# Building a minibinder against the chaperone modulator CbpM

The target is the chaperone modulator CbpM from Bacteroidota.

Target sequence: MNQDELVALKILCTHYEVDMSFFSRLHELDLIEIYTEKQVDYVHRDKVGDIERMIRLHMELDINHEGIDTIFNLLDKIDRLESEVTSMRNKLRRYEEDL

Starting binder sequence: ESFAERIFRILLERYKELVKMEEELERSHGPHSPAYRDISRILDELEDLLFRIAKRGAEKTKDPKEKKFFLRYYKIFERRRRRRRRRRRRRRR

Folding the sequences together gives this model.
């Protein structure tokens, strides 16, 4: 894994003015993955967008970690359901076209 | 537009889409189909979430327009939650 794929958590802590404990709690809930190399904690670059949203929910709406967990799990359920409905629509459309 | 309002609007649009899908599934597959029941459960959860975000958004915002926006939806979703509670109580009576 190269440096372009990882972002140090200390950078996020400084930029958003949150403690490392905020990220440790998110990790305990399996909301984020933290990679440690040479005693430095990192996250994947492609996950920074979601992490920023989690930080902003906490800082701007005073939503605690359990609330963040609920929001992200609900969004996942919605995404899965929409995929299911889209699949059902595509099967019905194909059936109608074959007639 | 604040982050709170942006995230609320995104969730609200997903809610509106799911309401339409629920109506379509009820007509095409009936109210006992697994897909209809799944959408209904998700809508219940989403209504509770939208209610909580609207409440906190109204409490935290310093923008009068944003406060008015959140208070409107707080009342809408408060009524929807109350209807679900009344339906469950009627079933017990």
């Amino acid at each position: 894994m190269n440096q372009d794929e990882l972002v140090a958590l200390k950078i996020l802590c400084t930029h958003y003015e949150v403690d490392m404990s905020f990220f440790s709690r998110l990790h305990e809930l399996d909301l984020i993955e933290i990679y440690t190399e040479k005693q430095v904690d990192y996250v994947h670059r492609d996950k920074v967008g979601d992490i920023e949203r989690m930080i902003r929910l906490h800082m701007e709406l005073d939503i605690n970690h359990e609330g963040i967990d609920t929001i992200f799990n609900l969004l996942d359920k919605i995404d899965r359901l929409e995929s299911e409905v889209t699949s059902m629509r595509n099967k019905l459309r194909r059936y109608e076209e074959d007639l | 537009e604040s982050f709170a309002e942006r995230i609320f609007r995104i969730l609200l649009e997903r809610y509106k889409e799911l309401v339409k899908m629920e109506e379509e599934l009820e007509r095409s597959h009936g109210p006992h189909s697994p897909a209809y029941r799944d959408i209904s459960r998700i809508l219940d959860e989403l209504e509770d979430l939208l209610f909580r975000i609207a409440k906190r958004g109204a409490e935290k915002t310093k923008d009068p327009k944003e406060k008015k926006f959140f208070l409107r939806y707080y009342k809408i979703f408060e009524r929807r939650r109350r209807r679900r509670r009344r339906r469950r109580r009627r079933r017990r009576r």

The structures and the outcomes below are all computed, not measured, so every statement about binding is a prediction.

## Where the binder meets L61, D62 and I63

The first mutant carries R52F. In the starting design, R52 sits on the binder's helix 2 and makes only glancing contact with the target's T70. The edit is predicted to be advantageous, and F52 joins the running best. The new ring rests against the target's I63. A likely reason is that an aromatic side chain suits this nonpolar neighbor better than a charged arginine with little to hold.

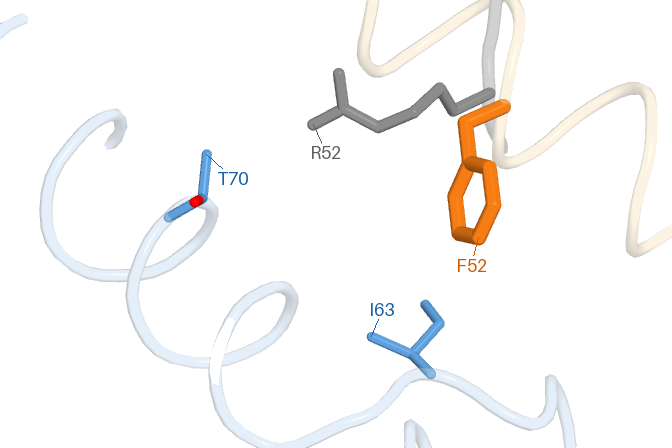
R52F in close-up, with the old side chain in gray, the new one in orange and the target's I63 and T70 in blue. The close-ups each come from a single predicted structure, whose polar contacts are dashed; the discussion ignores those that don't recur across predictions.

A4F is tried next, near the start of the binder's helix 1. A4 is a small residue lying against the target's L61. Swapping it for phenylalanine is predicted to be severely damaging, so A4 stays. The model does not place the mutant reliably, which leaves no new contacts to interpret. The jump in size is the plainest suspect: a large ring may not fit where a methyl group did.

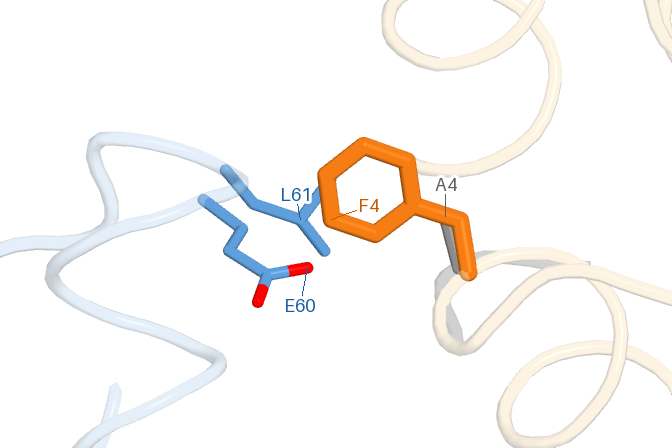
A4F in close-up, with the target's E60 and L61.

K60N changes a lysine far along the binder's helix 2. K60 lies against the target's D62, and its positive charge complements that acid. The edit is predicted to be damaging, and K60 is kept. Here too the modelled placement is unreliable, so the contacts cannot settle the cause. Losing the positive charge beside D62 is a reasonable inference.

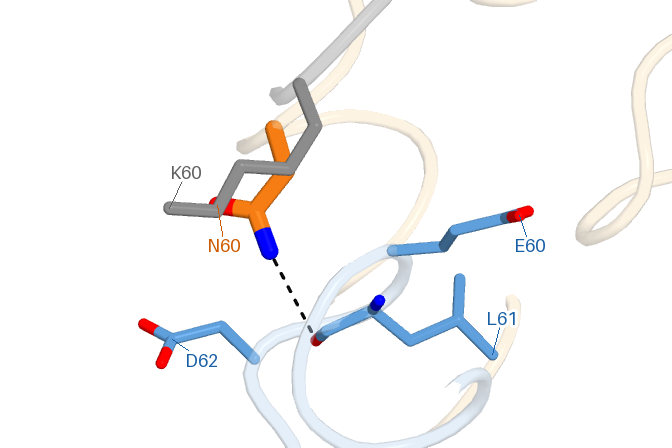
K60N in close-up, with the target's E60, L61 and D62.

## Helix 3 and the middle of the helix pair

R83E reverses a charge on the binder's helix 3, in its arginine-rich tail. R83 has no lasting contact with the target. Even so, the edit is predicted to be advantageous, and E83 enters the running best. The glutamate touches nothing on the target either, so the contacts do not explain the gain.

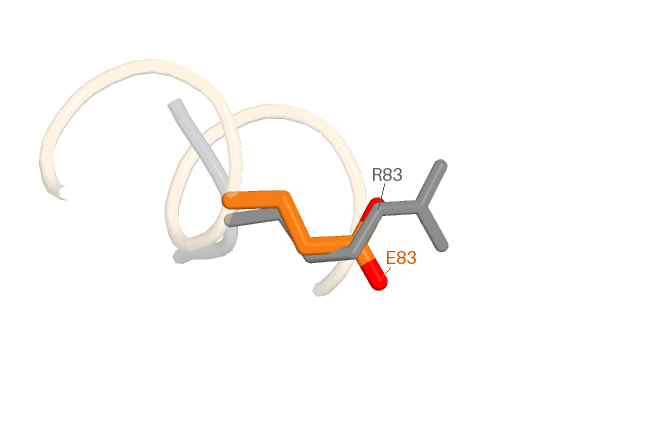
R83E in close-up, with no target residue close enough to be drawn.

M21Q replaces a long nonpolar side chain on the binder's helix 1 with a polar one. M21 packs against the target's V85. For this mutant the forecast is severely damaging, and the running best keeps M21. Q21 still rests on V85, so the listed contacts do not account for so large a loss. Putting a polar group beside a valine may contribute, but that is only a partial suggestion.

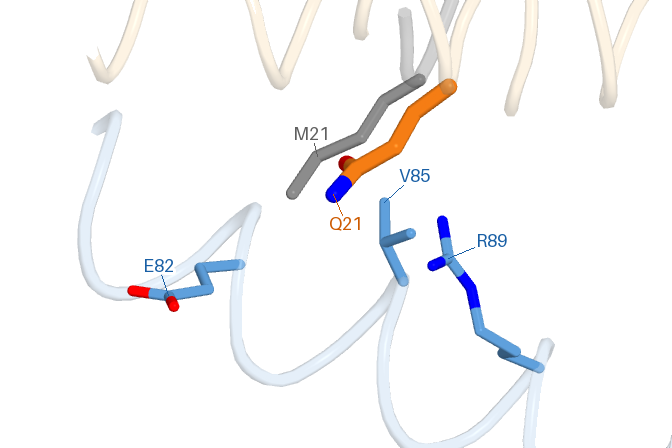
M21Q in close-up, with the target's E82, V85 and R89.

I42T shortens a nonpolar residue on the binder's helix 2 and makes it partly polar. I42 packs on the target's K77 and L81. This edit is predicted to be advantageous and is carried forward. T42 keeps both contacts, while the binder's R14 now also packs on the target's I78. Threonine, part methyl and part hydroxyl, may suit a site that has both a charged and a nonpolar neighbor.

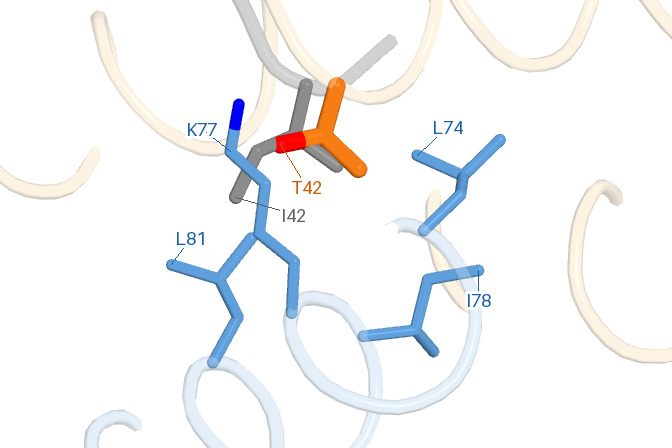
I42T in close-up, with the target's L74, K77, I78 and L81.

## The start of helix 1, then K77 and M88

F3Y adds a single hydroxyl to an aromatic residue at the start of the binder's helix 1. F3 packs across the target's R53, R56, L57 and E60. The edit is predicted to be damaging, and F3 remains. Y3 hydrogen-bonds to the target's E52 and packs on E52 and R56, but it gives up R53, L57 and E60. Nearby, the backbone of the binder's A4 gains a hydrogen bond to E60, and the binder's I7 packs on L57. The new polar contacts probably do not repay the broader packing of the plain ring.

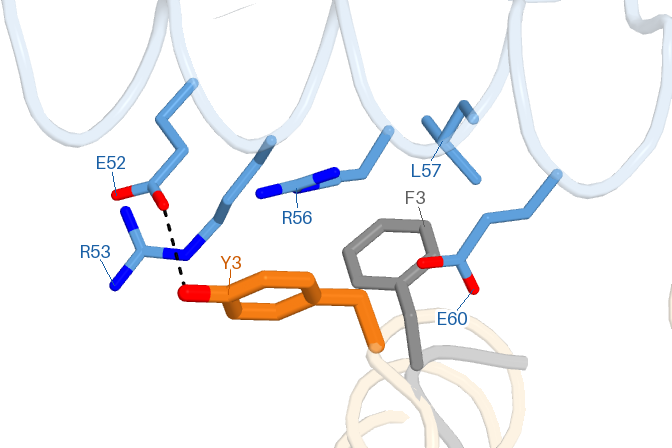
F3Y in close-up, with the target's E52, R53, R56, L57 and E60.

E45Q removes a negative charge from the binder's helix 2. E45 packs on the target's L74 and forms a salt bridge with K77. The edit is predicted to be tolerated, with no clear change, so E45 stays in the running best. Q45 keeps the packing on L74 and replaces the salt bridge with a hydrogen bond to K77. That retained polar link may be why the lost charge costs so little.

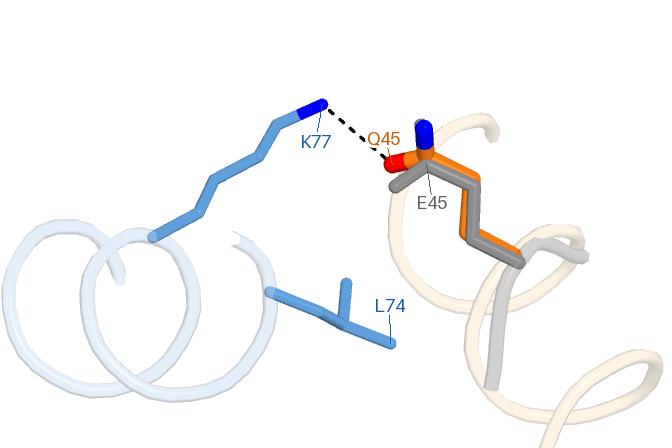
E45Q in close-up, with the target's L74 and K77.

With H29L, a histidine late in the binder's helix 1 becomes a leucine. H29 packs on the target's M88. The outcome is predicted to be neutral, and H29 is retained. L29 only grazes M88, so the contact weakens without a visible penalty. This position probably contributes little.

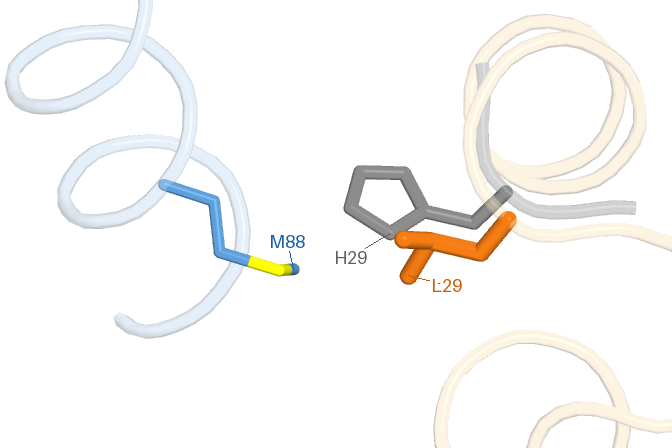
H29L in close-up, with the target's M88.

## Both helices, from R56 to M88

The next mutant combines R6L/L46I. On the binder's helix 1, R6 sits close to the target's R56, an unfavorable pairing of like charges. On helix 2, L46 packs on the target's L74 and I78. Together the edits are predicted to be damaging, and neither is kept. L6 finds no lasting contact, while I46 holds both of its own. Elsewhere, the binder's I39 loses L81 as D38 gains it. The contacts give no clear cause, and the pair cannot be split into separate effects.

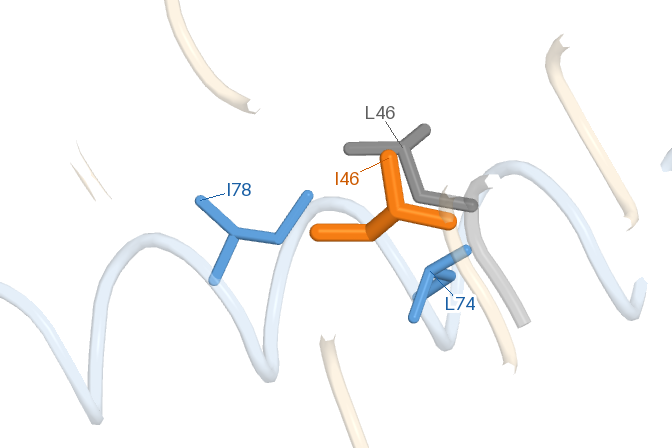
L46I in close-up, with the target's L74 and I78.

R14K/L25A/I39L/F77M changes four binder residues at once. R14 packs on the target's I78 and forms salt bridges with D79 and E82; L25 packs on V85 and M88; I39 packs on L81; F77, on helix 3, touches nothing on the target. The combination is predicted to be severely damaging, and all four edits are dropped. K14 and L39 keep their predecessors' contacts and M77 gains none, but A25 loses both of its partners. The binder's H29 and A35 also come away from M88. Less nonpolar surface at position 25 is a plausible contributor, though nothing here isolates it.

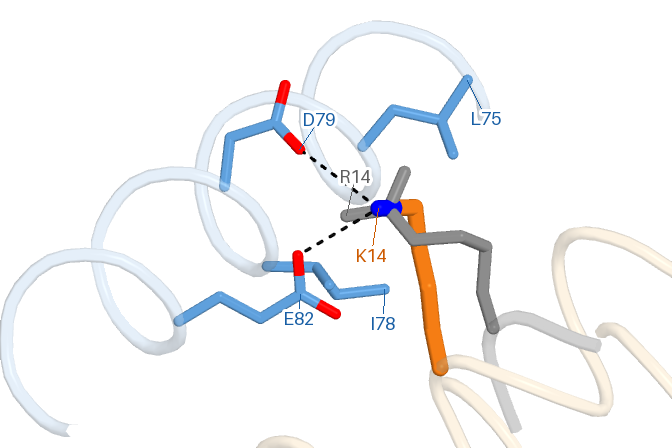
R14K in close-up, with the target's L75, I78, D79 and E82.

R6Y tests position 6 by itself, replacing the arginine that sits near the target's R56. The edit is predicted to be tolerated without a meaningful change, and R6 stays. Y6 makes no lasting contact. Relief from the like charges may be offset by the absence of any new partner.

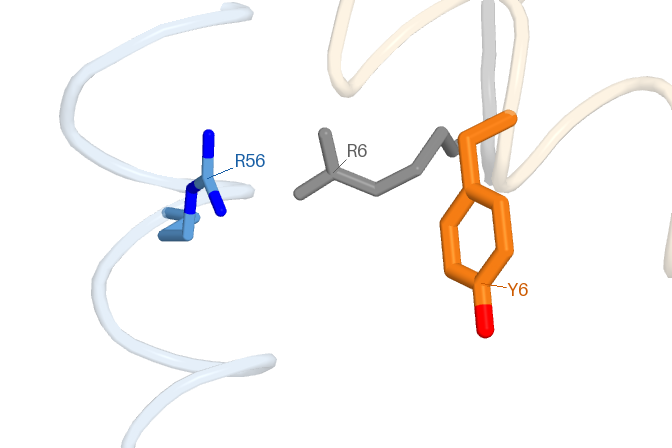
R6Y in close-up, with the target's R56.

Y15H/K60N returns to position 60 and adds an edit on the binder's helix 1. Y15 has no lasting target contact, while K60 forms a salt bridge with the target's D62. The pair is predicted to be damaging, and the running best is unchanged. H15 remains without a contact. N60 hydrogen-bonds to the backbone of the target's L61, and the binder's L25 and H29 lose M88. As in the mutant with K60N alone, the missing charge beside D62 is a likely part of the cost.

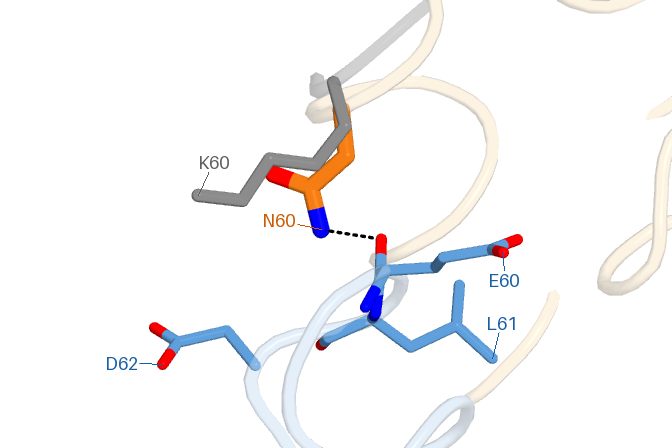
K60N, from the mutant Y15H/K60N, in close-up with the target's E60, L61 and D62.

## From E84 and L81 to the full length of the pair

D38E/I39L alters two neighbors on the binder's helix 2. D38 sits near the target's E84, acid against acid, and I39 packs on L81. Together the edits are predicted to be advantageous, and both are carried forward. E38 now packs on L81, although it is still close to E84. L39 only skims L81 and V85, and the binder's L18 gains packing on E82. The longer E38 may help by reaching nonpolar surface, but the two contributions remain unseparated.

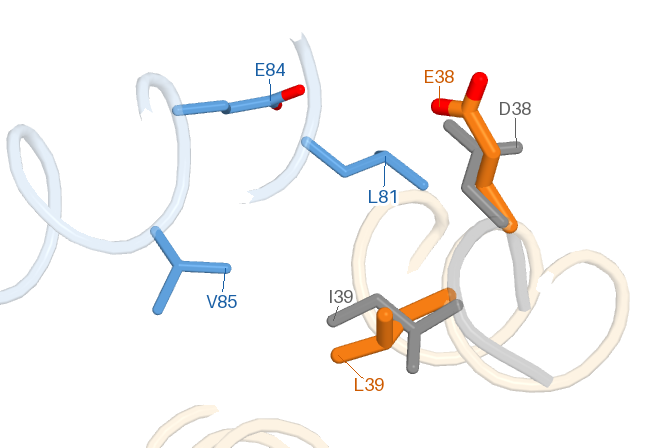
D38E/I39L in close-up, with the target's L81, E84 and V85.

E45Q is tried again, now beside E38 and L39. E45 still packs on the target's L74 and bridges to K77. Once more the edit is predicted to be tolerated, with no real gain or loss, and E45 remains. Q45 again packs on L74 and hydrogen-bonds to K77, which fits the earlier inference that a polar link is enough here.

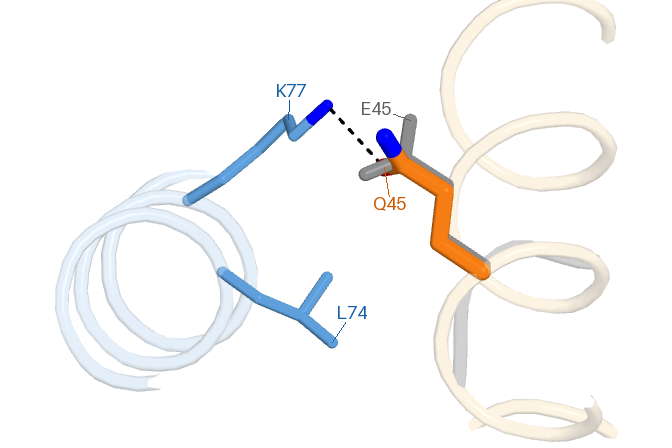
E45Q in close-up beside E38 and L39, with the target's L74 and K77.

I7F/K16H/M21Q/R56K spans both binder helices. I7 and K16 have no lasting target contact, and M21 packs on the target's E82 and V85. The binder's R56 packs on the target's L61 and hydrogen-bonds to the backbone of L61 and D62. This group is predicted to be advantageous, and all four edits join the running best. F7 packs on the target's L57, H16 still touches nothing, Q21 keeps V85, and K56 keeps the hydrogen bond to the backbone of D62. The ring at position 7 may offset losses elsewhere, but no single edit can claim the gain.

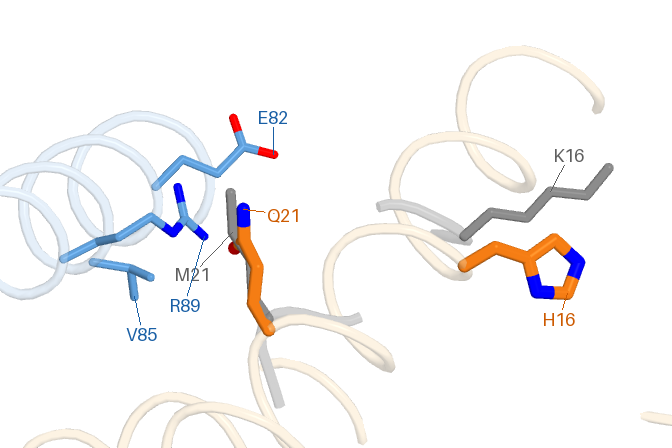
M21Q and K16H, from the mutant I7F/K16H/M21Q/R56K, in close-up with the target's E82, V85 and R89.

## The final design

This last mutant is the overall best, and it is predicted to be far better than the starting design.

Final binder sequence: ESFAERFFRILLERYHELVKQEEELERSHGPHSPAYRELSRTLDELEDLLFFIAKKGAEKTKDPKEKKFFLRYYKIFERRRRERRRRRRRRRR

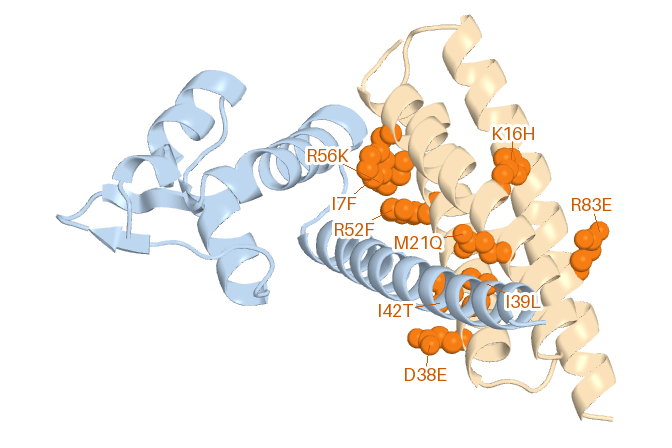
The whole final complex, with the target in pale blue, the binder in pale orange and the side chains that differ from the start as orange spheres.

## What this target wants from a binder

The predictions favor two binder helices that lay nonpolar side chains along the target and place charges where they find opposite partners. At position 3 they favor a plain phenylalanine over tyrosine, and at position 4 a small alanine over a bulky ring. F52 suits I63. F7 reaches L57, though its value was seen only within a group. L46 and L49 cover L74, with L49 also reaching I71; L49 was never varied, and L46 only alongside another edit. L25 is worth keeping against M88, with the same caution.

Position 60 calls for a positive charge facing D62: asparagine is predicted to be damaging both alone and in a pair. Position 45 needs a polar partner for K77, and glutamate and glutamine serve about equally. R14 pairs with D79 and E82, and E24 with R89, but neither pairing was tested by itself. Threonine is favored at position 42.

Positions 6 and 29 look forgiving when changed alone. Position 21 depends on its surroundings: glutamine is predicted to be severely damaging alone, yet acceptable within the final group. The benefit of E83 has no explanation in the contacts. Above all, the predictions advise against bulk at position 4, loss of charge at position 60 and trading the broad packing of F3 for a polar contact.